Researcher: Which surface does this minibinder cover on its target, the transcriptional repressor SmtB homolog from Actinomycetes?

Target: MDEVASAIADPVRREILELLRGTRLTAGEIAGHFPISRPAISRHLRVLRDSGLVHYELVGRQRYYRLDTAPFEALTRWLTGFAEAASWKRHLDALDTEVYRTRRERRTADDATAADHTTTQENTA

Starting binder: SEEVKFLRAMISLFEFNEATERGNIRTLDNIIEQVKELGGEDRKRLMKKALKDKKEVKEIVANILEAKASFQRVLKRKLS

Modeller: Its two helices cover the target's N-terminal region and a helical stretch from Leu75 to Arg106. The structures are computed, and every effect on binding reflects a prediction model's assessment of the interface, not a measurement. Substituted residues are always the binder's, and the partners they touch are the target's.

Researcher: What happens with p.Leu13Phe in helix 1 and p.Ala67Gly in helix 2? Leu13 has no steady partner, and Ala67 grazes Met1.

Modeller: Predicted binding is weaker, so the start remains the current lead. The design cannot be placed reliably on the target, leaving no contacts to explain why.

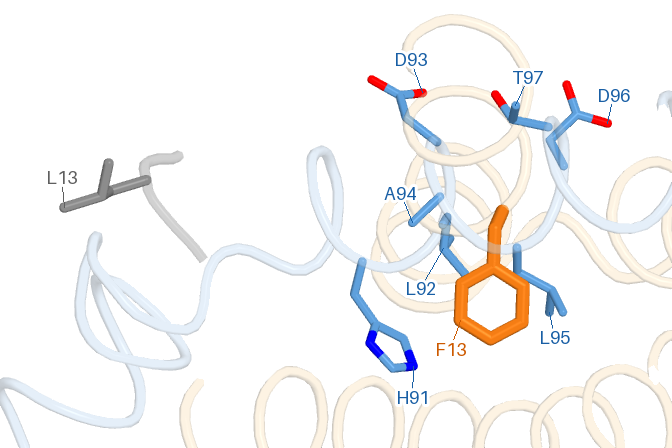
The p.Leu13Phe variant is overlaid on the earlier pose, with the old side chain gray, the new one orange and target residues His91 to Thr97 blue. Dashes in these pictures mark polar contacts in a single prediction; the text goes by what most predictions agree on, which may be fewer bonds.

Researcher: And p.Phe14Tyr with p.Asp53Val? Phe14 in helix 1 rests on Leu75 and Trp78, while Asp53 in helix 2 touches Trp88 and hydrogen-bonds to His91.

Modeller: That pair is expected to hurt. Tyr14 keeps the same partners; Val53 adds Leu92 but loses the hydrogen bond. Either that loss or the new hydroxyl in hydrophobic surroundings could be responsible.

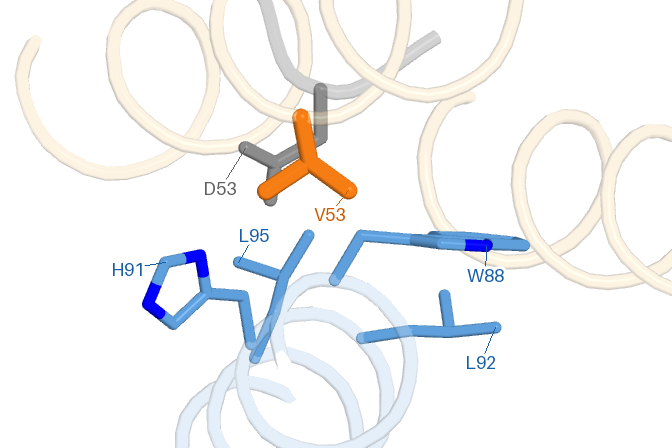
Here p.Asp53Val appears with target Trp88, His91 and Leu92.

Researcher: Gln34 in helix 1 hydrogen-bonds to Arg103, and Ala50 in helix 2 brushes Leu95. What about p.Gln34Met with p.Ala50Gly?

Modeller: Predicted affinity falls. Met34 lies against Val99 and Arg103 without the hydrogen bond, and Gly50 still brushes Leu95. The missing bond may matter, or glycine may loosen the helix.

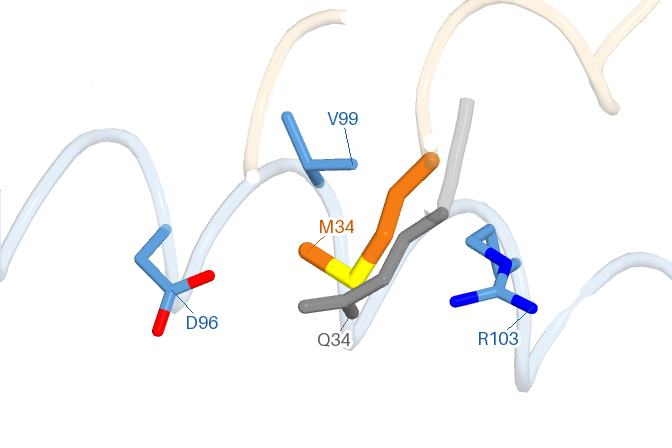
The substitution p.Gln34Met is shown with target Asp96, Val99 and Arg103.

Researcher: How about p.Leu13Ile with p.Asp42Leu? Leu13 lacks a partner, while Asp42 in helix 2 touches Thr102 and forms a salt bridge with Arg106.

Modeller: Predicted binding is greatly reduced, and no dependable arrangement emerges. Removing the salt bridge is a plausible cause, though β-branched isoleucine also suits helices less well than leucine.

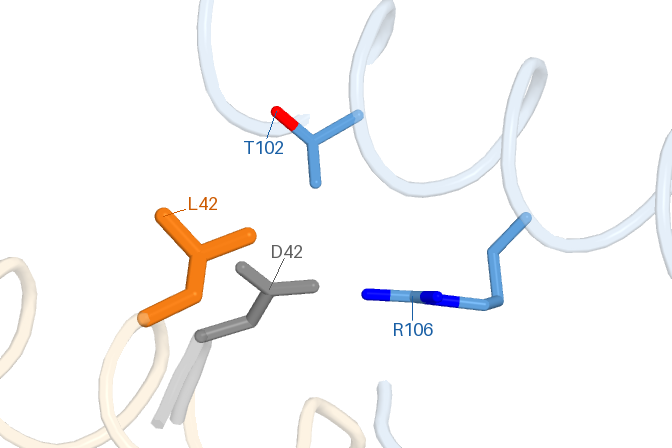
Target Thr102 and Arg106 are drawn with p.Asp42Leu.

Researcher: In helix 1, Leu7 sits against Ala9 and Met10 skims Leu75. What do p.Leu7Val and p.Met10Gln do?

Modeller: Predicted binding is essentially unchanged. Val7 only just reaches Ala9, and Gln10 skims Trp78. Elsewhere, binder Leu13 gains target Phe82, so small gains and losses may cancel.

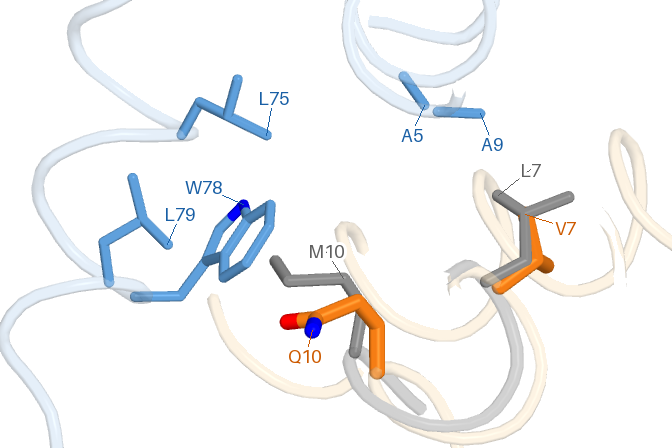
Both p.Leu7Val and p.Met10Gln appear with target Ala9, Leu75 and Trp78.

Researcher: What follows from p.Phe14His with p.Ala50Lys? Phe14 lies on Leu75 and Trp78, and Ala50 just reaches Leu95.

Modeller: The design comes out far behind in the prediction, with no trustworthy placement. Both substitutions put polar groups near hydrophobic target residues, where burying them is probably costly, but either could dominate.

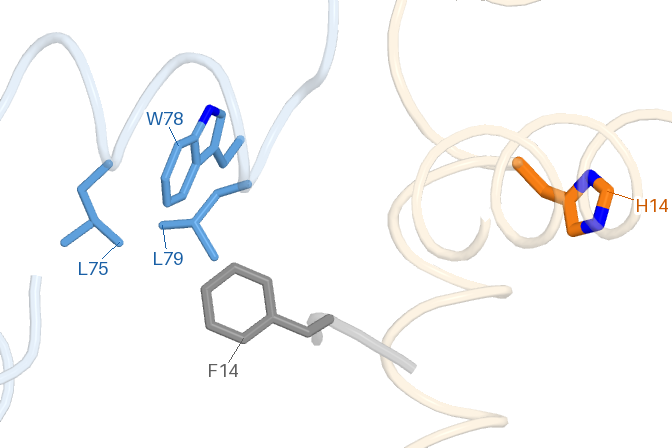
The p.Phe14His variant is overlaid on the earlier pose beside target Leu75, Trp78 and Leu79.

Researcher: And p.Leu46Tyr with p.Phe71Trp in helix 2? Leu46 touches Glu98, Val99 and Thr102; Phe71 touches Ala5, Ile8 and Leu75.

Modeller: The design comes out about level in the prediction. Tyr46 hydrogen-bonds to Glu98 and Thr102, and Trp71 adds Met1. However, binder Arg45 and Lys49 lose their salt bridges to Glu98, perhaps offsetting those gains.

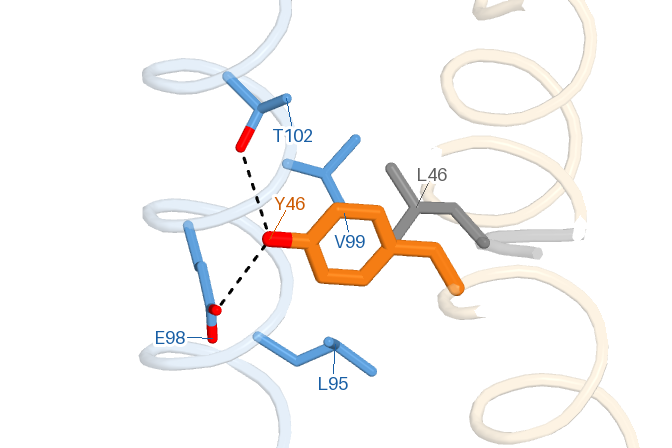
This view shows p.Leu46Tyr with target Leu95, Glu98, Val99 and Thr102.

Researcher: What of p.Glu15Ser with p.Asn17Gly in helix 1? Glu15 has no lasting contact, and Asn17 grazes Trp78.

Modeller: Predicted affinity hardly moves. Ser15 remains unpartnered and Gly17 still grazes Trp78, suggesting that neither original side chain contributes much here.

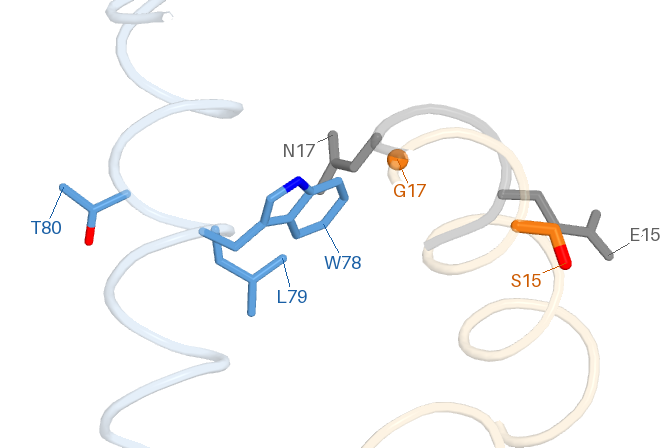
Target Trp78, Leu79 and Thr80 accompany p.Glu15Ser and p.Asn17Gly.

Researcher: Suppose p.Phe71Trp comes with p.Arg73Lys. Phe71 lies on Ala5, Ile8 and Leu75, and Arg73 forms a salt bridge with Asp2.

Modeller: Predicted binding stays about the same, and the start is still the current lead. Trp71 keeps Ala5 and Ile8 but loses Leu75, while Lys73 preserves the bridge. Retaining aromatic character and charge seems sufficient in this design.

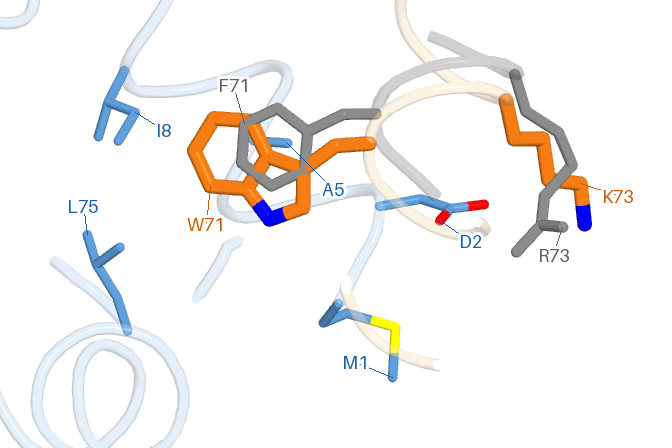
Here p.Phe71Trp and p.Arg73Lys appear with target Asp2, Ala5, Ile8 and Leu75.

Researcher: What about p.Met10Phe with p.Glu21Met in helix 1? Met10 skims Leu75, and Glu21 has no steady partner.

Modeller: Predicted affinity rises, and this becomes the current lead. Phe10 settles against Leu75, and Met21 reaches Ala85 and Trp88. Both plausibly cover more hydrophobic surface, though their contributions cannot be separated.

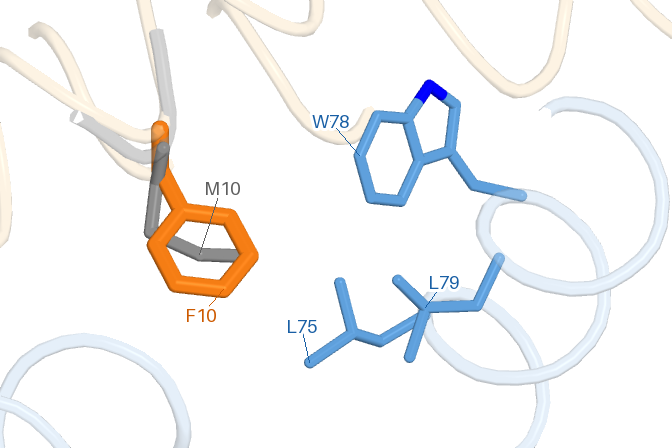
Target Leu75, Trp78 and Leu79 are shown with p.Met10Phe.

Researcher: In that lead, Asn17 touches Phe82 and Gln34 hydrogen-bonds to Arg103. How do p.Asn17Tyr and p.Gln34Asn fare?

Modeller: Predicted binding is roughly unchanged, so neither is kept. Tyr17 lies against Gly81 and Phe82 and hydrogen-bonds to their backbone, while Asn34 retains the Arg103 bond. The substitutions may each be neutral, or they may offset one another.

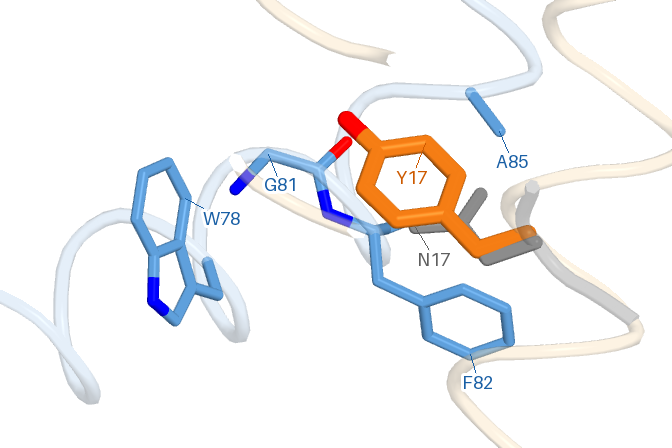
The substitution p.Asn17Tyr appears with target Trp78, Gly81, Phe82 and Ala85.

Researcher: And p.Phe16Arg with p.Ala67Gly? Phe16 in helix 1 rests on Phe82, and Ala67 grazes Met1.

Modeller: This pair is expected to help, and both join the current lead. Arg16 has no steady partner and Gly67 merely brushes Trp78, so their own contacts explain little. Binder Phe10 and Phe14 gain target Leu79, and binder Asn17 gains Gly81, perhaps because the helices settle differently.

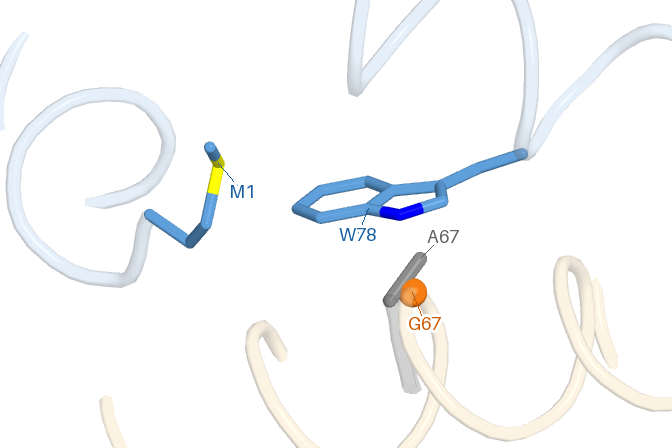
Target Met1 and Trp78 accompany p.Ala67Gly.

Researcher: Asn17 now touches Gly81 and Phe82 and hydrogen-bonds to the Phe82 backbone, while Arg73 still pairs with Asp2. What do p.Asn17Lys and p.Arg73Lys do?

Modeller: Predicted affinity falls sharply, and the binder's position becomes uncertain. Since Lys73 is tolerated in an earlier design, the likelier cause is the charge of Lys17 beside a hydrophobic patch, although that substitution is not isolated.

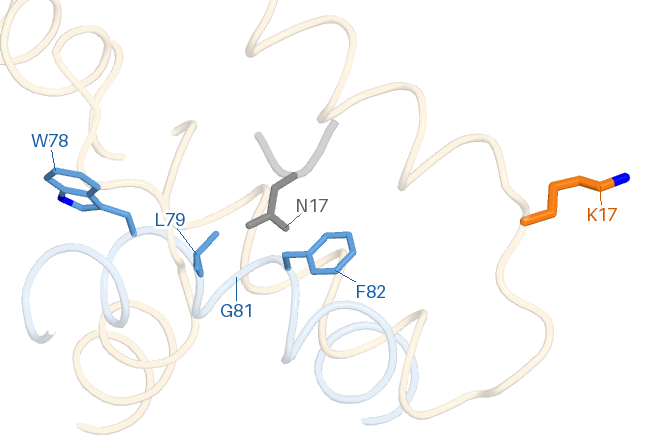
The p.Asn17Lys variant is overlaid on the earlier pose with target Trp78, Leu79, Gly81 and Phe82.

Researcher: How about p.Phe6Ile with p.Asn24Met in helix 1? Phe6 covers Ile8, Ala9 and Arg14, and Asn24 touches Leu92.

Modeller: Predicted binding is reduced. Met24 adds Ala85, Trp88 and Lys89, but Ile6 keeps only Arg14, and binder Asn17 loses its hydrogen bond to Phe82. Those losses may outweigh methionine's wider reach.

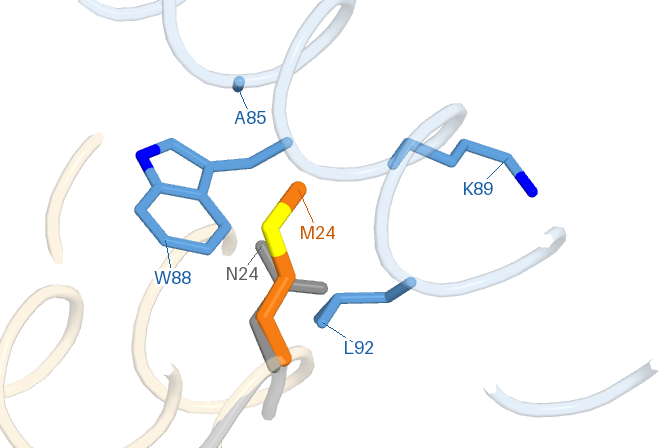
Here p.Asn24Met is drawn with target Ala85, Trp88, Lys89 and Leu92.

Researcher: What of p.Glu2Trp with p.Gln34Asn? Glu2, early in helix 1, sits against Pro11, and Gln34 bonds to Arg103.

Modeller: That design comes out behind in the prediction. Trp2 finds no lasting partner, while Asn34 keeps the bond. Binder Glu3 loses a salt bridge to target Arg13, and binder Phe10 and Phe14 leave Leu79, suggesting that helix 1 sits less favorably.

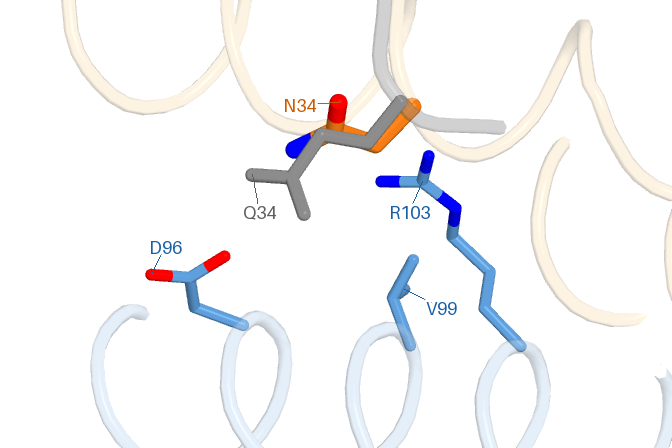
This view shows p.Gln34Asn with target Asp96, Val99 and Arg103.

Researcher: And p.Leu13Phe with p.Asn17Tyr? Leu13 now touches Phe82, while Asn17 meets Gly81 and bonds to the Phe82 backbone.

Modeller: Predicted binding is stronger, making this the current lead. Phe13 lies against Trp78, Leu79 and Phe82, and Tyr17 against Trp78, Gly81 and Phe82. Broader aromatic packing plausibly outweighs the lost hydrogen bond. Each substitution appears earlier in a design with no predicted gain, so the companion substitution or surrounding sequence seems to matter.

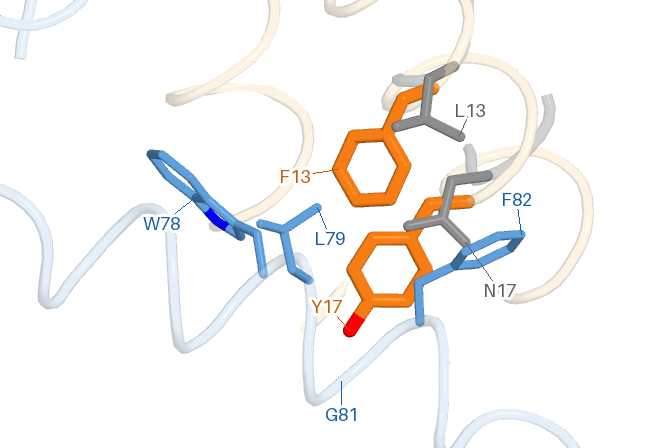
Both p.Leu13Phe and p.Asn17Tyr appear with target Trp78, Leu79, Gly81 and Phe82.

Researcher: Which design is best overall?

Modeller: That one, carrying p.Met10Phe, p.Leu13Phe, p.Phe16Arg, p.Asn17Tyr, p.Glu21Met and p.Ala67Gly. Its predicted binding is far stronger than the start's, and its interface is modelled with confidence.

Final binder: SEEVKFLRAFISFFERYEATMRGNIRTLDNIIEQVKELGGEDRKRLMKKALKDKKEVKEIVANILEGKASFQRVLKRKLS

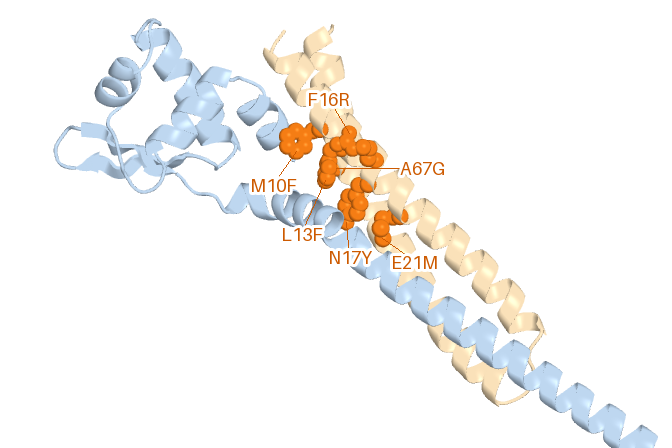
The whole final complex shows the target in pale blue and the binder in pale orange, with side chains that differ from the start as orange spheres.

Researcher: What does this target want from a binder?

Modeller: The predictions favor aromatic side chains at binder positions 10, 13, 14 and 17, covering target Leu75, Trp78, Leu79 and Phe82, with methionine at 21 against Trp88. Binder Arg16 and Gly67 are favored as a pair, probably indirectly.

Toward the target's N-terminus, they favor keeping rings at binder positions 6 and 71, Glu2 against target Pro11, and a positive charge at 73 for Asp2. At the other end, binder Leu28, Ile31, Val35 and Leu46 cover target Leu92, Leu95 and Val99. Polar residues border them: binder Gln34 meets Arg103, Asp42 meets Thr102, Asp53 meets His91, and Arg45 and Lys49 pair with Glu98.

Because substitutions come in pairs, the warnings are tentative. The predictions argue against lysine at binder positions 17 or 50, a more polar ring at 14, losing the ring at 6, and hydrophobic replacements at 2, 34, 42 or 53.